# Fitting a nanobody to a YceI-like protein

The surface this nanobody covers combines hydrophobic loops, short stretches of strand and a helix bearing charged side chains. It belongs to the target, a lipid/polyisoprenoid-binding YceI-like domain-containing protein from the Telluria group. Nothing here is measured: all structures and binding effects are computational predictions.

Target sequence: MVAGDSLVAITVRRGGPLARMGHDHVVATRQLEGFVDLDQGRTELRFRLDQLTVDEAALRKEAGLDTQPSLDAIDGTRRNMFSKVLQAQAHPWVLVRAAFEAGTKDRLRAEITLHGVTREYKVPLHLREEGATVLASGTFTVRQTDFGITPFAVFGGALAVKDELELRFAISARR

Starting nanobody: QVQLQESGGGLVQAGGSLRLSCAASGNTDITRDMGWYRQAPGKEREFVAAITDIFGTVYADSVKGRFTISRDNAKNTVYLQMNSLKPEDTAVYYCASATLRYWGQGTQVTVSS

This is the structural model for those sequences.
Amino acid sequence: MVAGDSLVAITVRRGGPLARMGHDHVVATRQLEGFVDLDQGRTELRFRLDQLTVDEAALRKEAGLDTQPSLDAIDGTRRNMFSKVLQAQAHPWVLVRAAFEAGTKDRLRAEITLHGVTREYKVPLHLREEGATVLASGTFTVRQTDFGITPFAVFGGALAVKDELELRFAISARR
Amino acid sequence: QVQLQESGGGLVQAGGSLRLSCAASGNTDITRDMGWYRQAPGKEREFVAAITDIFGTVYADSVKGRFTISRDNAKNTVYLQMNSLKPEDTAVYYCASATLRYWGQGTQVTVSS
């Protein structure tokens, strides 16, 4: 059983010719559903896009983001991400099915479904077992274009979101 | 149908100030991500400033510290406060949507020495 103190955080960075100004962002969820099966070395997880938070102050600090968007800008960012970029009405779930690579517990082969498109990643992880609790953590990069998502851009590309998203996960589960 | 209307241009002496307005009709959210461009006679249109939800406010180097972009979402209006104006700021100023699909007709700013 995946525990409620699990976290997926995604750092979204800006690019383009004017990018020296403006904001990066962190989006996150703690509302993960699914299971981890250590005996079979597999997991199935899902979360909803409409449950992502935008720019939690603690997560911004952990990511080294020192600018401070206003609450109004955060709300606007959330609406833009949900409706224009992710098309979350049509594709409200992110699905993850993963298994250990053969011969190791240090890497997962993960199938991620986002925006109706499934892609496979090799995900390094650190696994720790403490009694009945399993803790799995790591970082990896996905590209929005892997999922048929066009990174958001304005003013002819002078300001754009980078295609690469930096994911960090800390999954807690009980046996 | 989206329409953008600039106002607030005029003649001002160097060192003076003007505030431009860009009022939007038709789409209540368009003013959340808007920019200002300007075009001087014989020159290409150039970026001046933008206000966006995602990227915040952004300024061209030539105006940073002198110009301030802001928005009033209740009025569907974006403003450009222009201080410490120079003759080099003389241009027609246009507001534009973030996609560059919608443009105002422009407002003339003339800065005399």

Numbering runs sequentially along each chain and follows no antibody scheme. Edits always refer to the binder. Each mutant is made from the best design so far, and its edits are dropped unless predicted binding improves.

## The CDR2 tip and its surroundings

In the starting design, binder Ala50 and Leu100 rest against target Phe155, while binder Asp53 and Ile54 meet the target helix around Thr77. Does A50V+D53H+I54N+L100E enhance affinity, reduce it or leave it alone?

It greatly reduces predicted affinity, and no reliable complex emerges. Putting polar groups in place of the hydrophobic Ile54 and Leu100 may be costly, but the four edits cannot be separated.

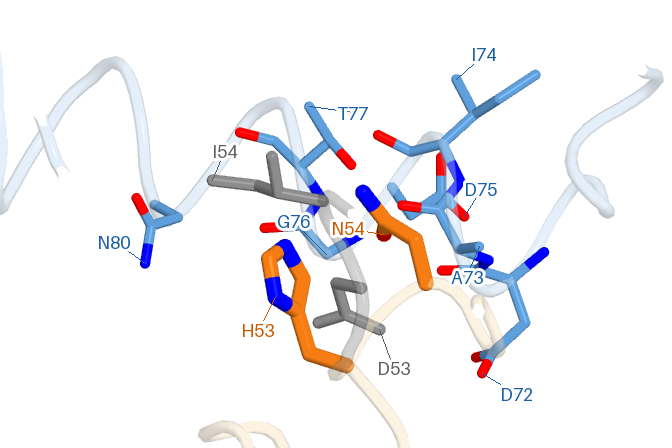
I54N and D53H are overlaid on the earlier pose, with old side chains gray, new ones orange and target residues, including Asp72 and Thr77, blue. These views use one predicted model apiece and draw its polar contacts as dashes; the text goes by what most predictions agree on, which may be fewer bonds.

D53T+I54V+F55M+G56R changes the same helix-facing pair, plus Phe55, which nestles among target Phe152, Val154, Leu159 and Val161, and Gly56, which grazes target His23. Is this mutant a tighter or a looser binder?

Far looser, by prediction, with no dependable placement on the target. Valine and methionine may fill the hydrophobic patch less well, and arginine may not fit where glycine sits.

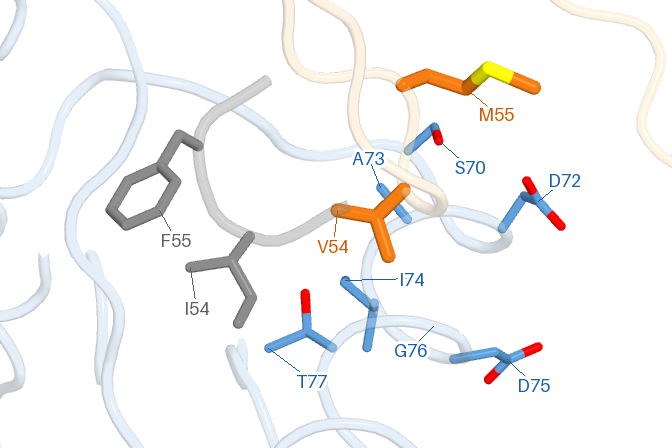
F55M and I54V are overlaid on the earlier pose near target Asp72, Gly76 and Thr77.

Binder Asp29 has no lasting target contact, and Ala96 only brushes target Phe155. Is it true that D29E+A96T would impair recognition?

No, predicted recognition stays about level, and the starting design remains in place. Glu29 finds no steady partner and Thr96 stays marginal, which probably explains the lack of change.

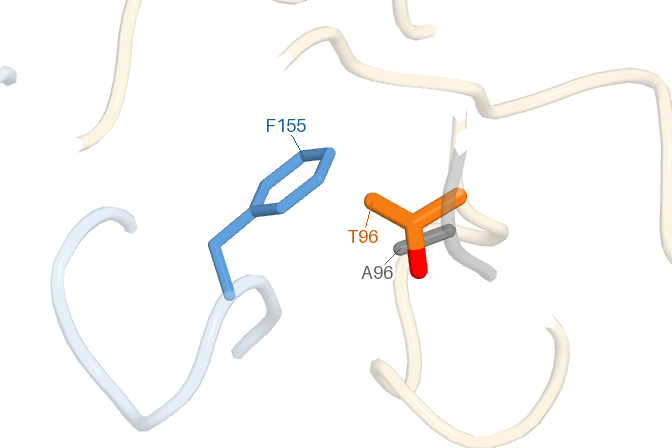
A96T appears beside target Phe155.

D29E+I54F pairs the same CDR1 edit with a change at Ile54, which lies against target Thr77, Asn80 and Phe152 and forms a backbone hydrogen bond to target His25. Does this mutant retain less affinity?

No, it is predicted to hold more, and it becomes the best design so far. Phe54 keeps the hydrogen bond and packs against target Val12, His25, Thr77, Phe152 and Val161. The larger ring probably fills this pocket better. It is the likelier source of the gain, since Glu29 still lacks a steady contact and also appears in the preceding neutral mutant.

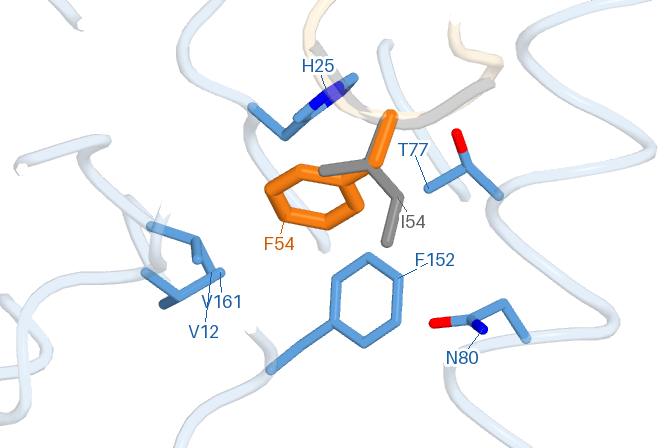
I54F is shown among target Val12, His25, Thr77, Phe152 and Val161.

I30V+T31I+M34L+F54I takes that ring out of its pocket and alters CDR1, where Ile30 and Thr31 have no steady partners and Met34 skims target Phe155. Is it predicted to strengthen or weaken binding?

To weaken it sharply, leaving no convincing complex. Losing the ring probably contributes, but the starting design docks with Ile54, so the contacts do not explain the size of the drop.

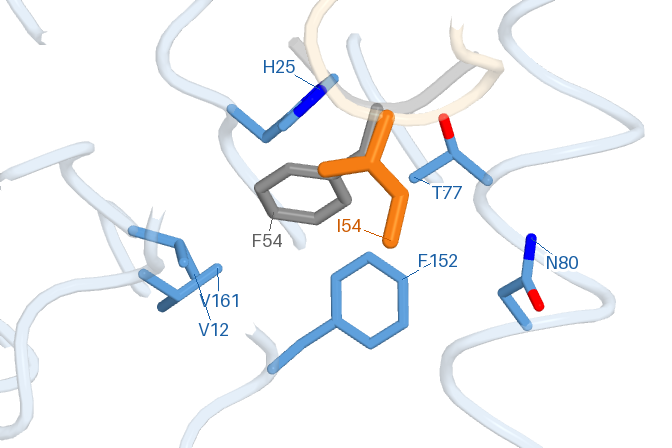
F54I is shown with target Val12, His25, Thr77 and Phe152.

Binder Thr52 lightly touches target Phe155 and Leu100 leans on it, while Asp53 meets the helix and Phe54 occupies the pocket. Is T52N+D53N+F54L+L100V affinity-enhancing, affinity-reducing or neutral?

Strongly affinity-reducing in the prediction. The nanobody docks differently, with Asn52 against target Phe155 and the other three edited residues out of steady contact. Changing several anchors together may undermine the original arrangement.

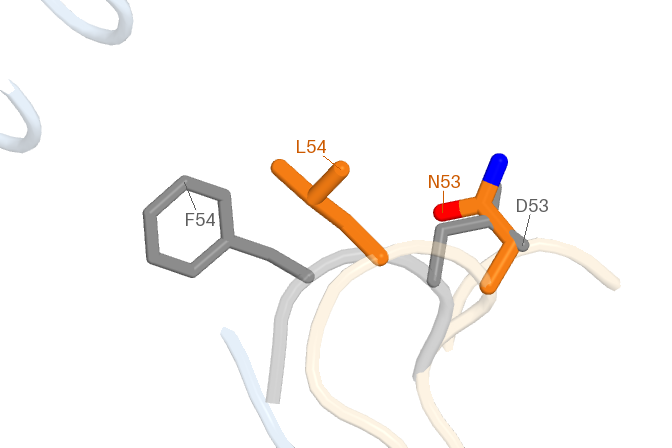
F54L and D53N are shown with the old binder laid onto the new pose and no target residue near enough to draw.

## Around target Phe155 and the helix

G35Y+L100W puts large rings at Gly35, which grazes target Phe155, and at Leu100, which presses against it. Is binding tighter or looser than in the best design so far?

It is computed to be much looser, and the nanobody finds no settled position. The space around target Phe155 may be too narrow for the added bulk.

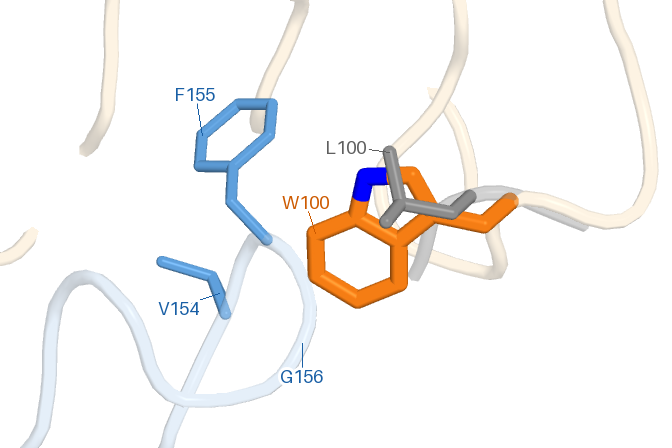
L100W is overlaid on the earlier pose beside target Val154, Phe155 and Gly156.

Binder Gly35 and Ala50 border target Phe155, binder Phe55 covers the hydrophobic patch, and Tyr59 rests on target Met21. Would G35I+A50Y+F55H+Y59W impair recognition?

Yes, predicted recognition suffers severely, with no trustworthy complex. Crowding at the two small positions is a plausible cause, as is a more polar ring at 55.

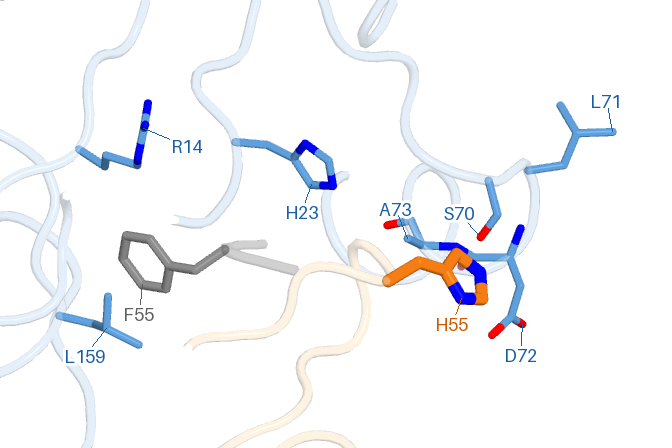
F55H is overlaid on the earlier pose with target Arg14, His23, Asp72 and Leu159.

Binder Arg32 forms a salt bridge with target Asp72, although it also lies near the like-charged target Arg79. Does E29D+T31V+R32N+M34I, which replaces it and three CDR1 residues with little or no contact, retain less affinity?

Yes, it is predicted to retain less. Asn32 merely brushes target Arg79, and the binder loses packing from Tyr37 to target Phe155 and from Phe54 to target Phe152. Binder Asp53 now pairs with target Arg79 and Thr52 presses on target Phe155, but these gains apparently do not repay the lost bridge and packing.

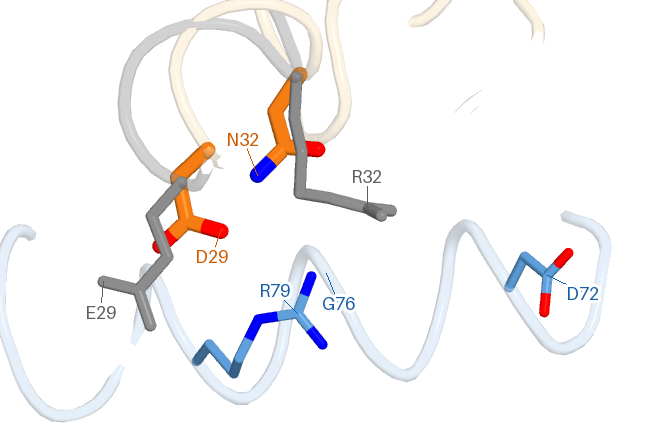
R32N and E29D appear with target Asp72, Gly76 and Arg79.

R32T+G35N+S97R+A98N also removes the arginine at 32. Binder Gly35 and Ser97 skim target Phe155, while Ala98 packs against target Val154 and Phe155 and shares a backbone hydrogen bond with the latter. Should binding strengthen or weaken?

It is predicted to weaken greatly, with no clear docking arrangement. Larger polar side chains probably suit this hydrophobic loop poorly, compounding the loss of the salt bridge.

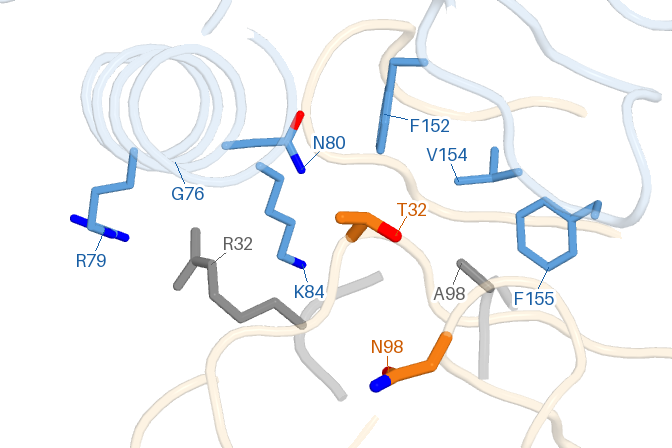
R32T and A98N are overlaid on the earlier pose near target Arg79, Val154 and Phe155.

R32D+D53Y+Y59E+S97Y reverses the charge facing target Asp72. It also replaces Asp53 on the helix, Tyr59 on target Met21 and Ser97 at the edge of target Phe155. Does it raise, lower or preserve affinity?

It lowers modelled affinity. Asp32 finds a salt bridge with target Lys84 and Tyr53 keeps the backbone bond to target Thr77, while Glu59 and Tyr97 make only glancing contacts. Target Asp72 loses its bonds to binder positions 32, 71 and 73, a network that the new bridge seems unable to replace.

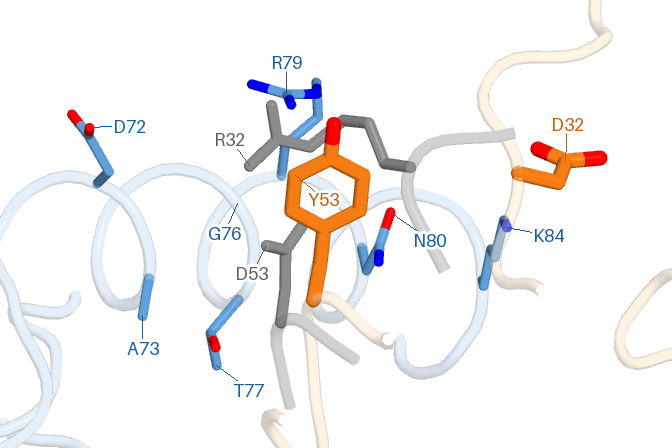
D53Y and R32D are shown with target Asp72, Gly76, Thr77 and Lys84.

Binder Thr31 has no steady partner, and Met34 hardly reaches target Phe155. Does T31I+M34L make a tighter or a looser binder?

Neither: predicted affinity roughly matches the best design so far, which stays. Both new residues remain peripheral, and binder Tyr37 loses its packing on target Phe155 at no evident net cost. The earlier drop with I30V+T31I+M34L+F54I therefore probably depends on I30V, F54I or the combination.

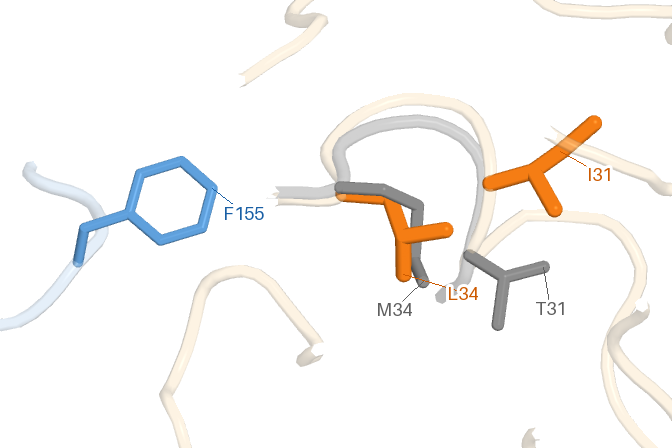
M34L and T31I are shown with target Phe155.

R32Y+G35S+F54Y+S97T replaces the salt-bridging Arg32, adds a hydroxyl to the pocket-filling Phe54, and enlarges two residues on the fringe of target Phe155. Is it true that recognition would suffer?

True, and heavily so in the prediction, which yields no reliable complex. A missing charge pair, a buried hydroxyl and crowding could each contribute.

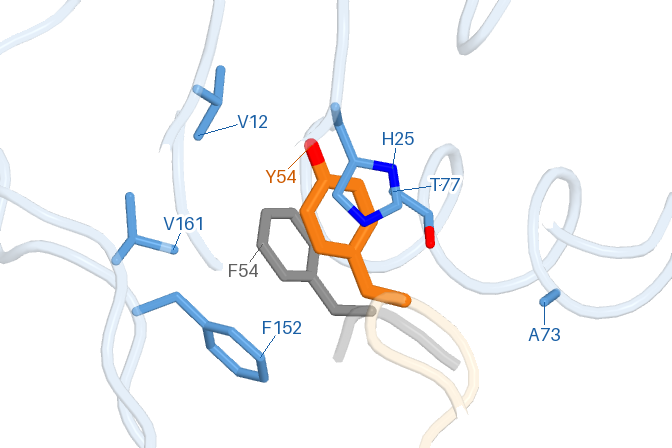
F54Y is overlaid on the earlier pose among target Val12, His25, Phe152 and Val161.

Binder Arg32 pairs with target Asp72, Ala50 and more faintly Ser97 touch target Phe155, and Thr57 skirts target Met21 and Gly22. Does R32Q+A50Q+T57I+S97V retain less affinity?

Yes, far less is predicted, and its placement is uncertain. Glutamine cannot supply arginine's charge at 32, and it may be too long for the space that Ala50 occupies.

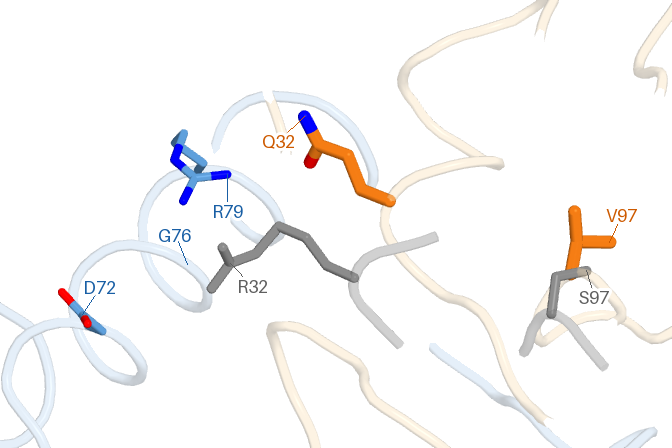
R32Q and S97V appear with target Asp72, Gly76 and Arg79.

Binder Asp53 lies against target Ala73 and Gly76, close to the like-charged target Asp72, and Phe54 reaches target Val12 in the pocket. Is D53M+F54Y expected to strengthen or weaken binding?

It is expected to weaken it, despite removing an apparent repulsion. Met53 keeps only the packing on target Gly76, losing the backbone bond to target Thr77, and Tyr54 stays in the pocket without packing on Val12. Binder Arg32 and Arg71 lose their salt bridges to target Asp72, and Asn73 its hydrogen bond, suggesting that the edits shift how the binder sits on the helix.

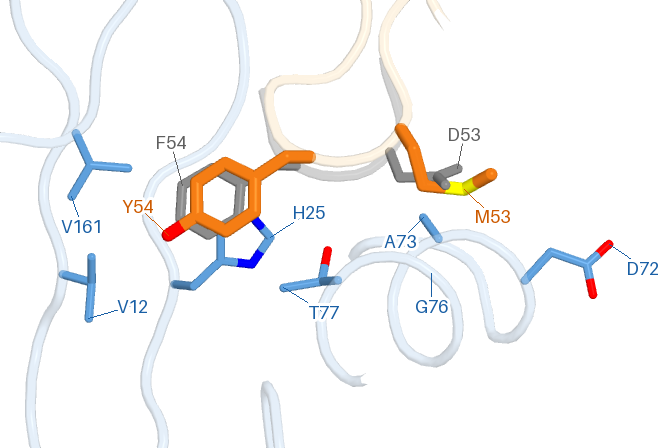
F54Y and D53M are shown with target Val12, His25, Asp72 and Gly76.

## The CDR2 flanks and the target loops

Binder Val58 packs against target Leu18 and Leu159, and Tyr59 against target Met21, while Thr31 and Met34 make little or no contact. Is T31G+M34L+V58T+Y59W enhancing, reducing or neutral for affinity?

Enhancing, by prediction, and all four edits enter the best design so far. Thr58 trades target Leu18 for Met21 while keeping Leu159, and Trp59 also rests on Met21. Target Phe155 gains packing from binder Thr52 and loses it from Tyr37. Fuller coverage of the methionine may explain the gain, though no edit is isolated.

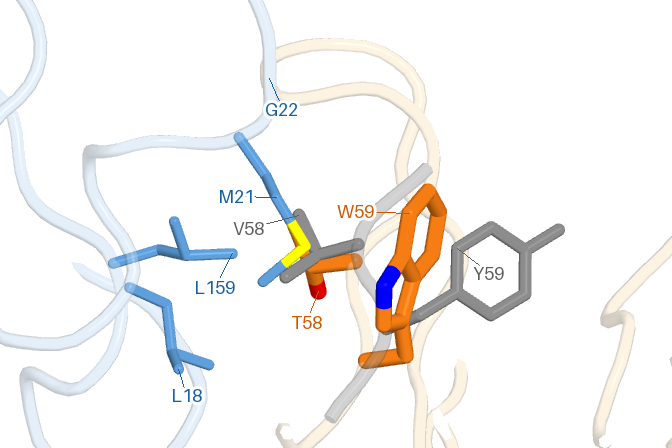
V58T and Y59W appear with target Leu18, Met21, Gly22 and Leu159.

G35N+A50I+F55L+T58D enlarges the two small residues beside target Phe155, removes the Phe55 ring from the hydrophobic patch, and puts a charge where Thr58 meets target Met21 and Leu159. Is the mutant tighter or looser?

Much looser in the computation, with no credible complex. Crowding, reduced packing and a carboxylate against nonpolar side chains are all possible causes.

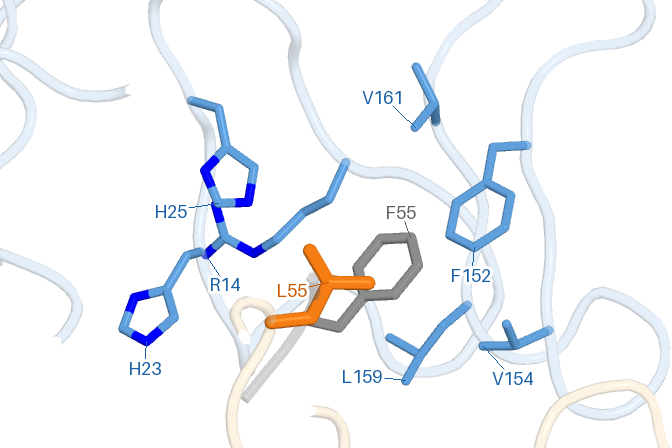
F55L is overlaid on the earlier pose among target Phe152, Val154, Leu159 and Val161.

Binder Thr52 now leans on target Phe155. Binder Asp33 grazes target Asn80 and Phe155, Thr57 skims target Met21 and Gly22, and Thr99 has no steady partner. Would D33N+T52H+T57N+T99S impair recognition?

No, predicted recognition improves, and the edits are kept. His52 packs against target Phe152 and Val154, while the other three remain peripheral. Binder Glu29 gains a hydrogen bond to target Asn80, although Phe55 gives up its contact with target Arg14 and its backbone bond to target His23. The histidine ring may cover the loop better than threonine, but the gain belongs to the set.

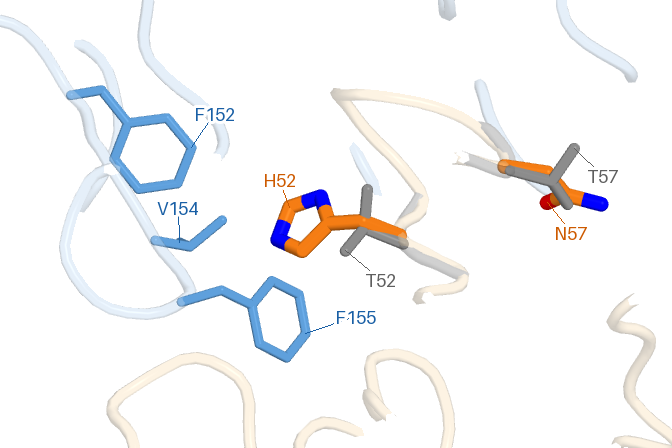
T52H and T57N are shown with target Phe152, Val154 and Phe155.

## The whole interface

That mutant is the best design overall, with a confidently modelled interface and far better predicted binding than the start. It carries D29E+T31G+D33N+M34L+T52H+I54F+T57N+V58T+Y59W+T99S.

Final sequence: QVQLQESGGGLVQAGGSLRLSCAASGNTEIGRNLGWYRQAPGKEREFVAAIHDFFGNTWADSVKGRFTISRDNAKNTVYLQMNSLKPEDTAVYYCASASLRYWGQGTQVTVSS

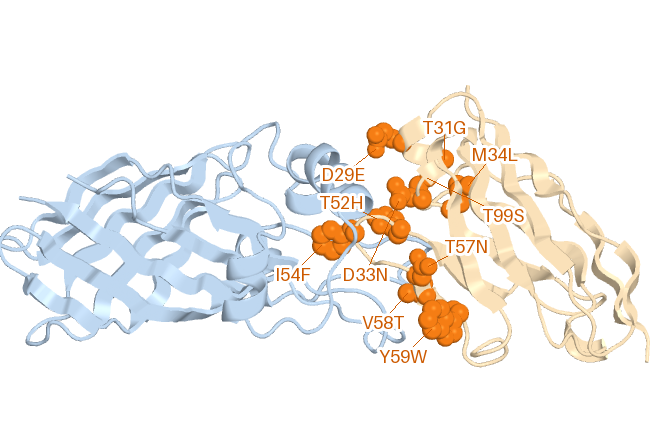
The final complex shows the target in pale blue, the binder in pale orange and the side chains that differ from the start as orange spheres.

What does this target want from a binder? The predictions favor an aromatic CDR2, with Phe54 in the pocket by target His25 and Val161, and Phe55 across the neighbouring hydrophobic loop. They also favor His52 on that loop and Thr58 and Trp59 over target Met21, though these succeed as parts of larger sets.

On the helix, they favor polar partners: binder Arg32, Arg71 and Asn73 around target Asp72, with binder Asp53 retained despite its like charge. In the final model, binder Glu29 also pairs with target Arg79, and binder Asp61 with target Arg20. Around target Phe155, they favor small residues at binder Gly35, Ala50 and Ala98, backed by the nonpolar Leu100.

The changes to avoid are enlarging binder positions 35 or 50, replacing either CDR2 phenylalanine or Leu100, and disturbing the network around target Asp72. Every mutant that does so is predicted to bind more weakly, although each carries other edits too.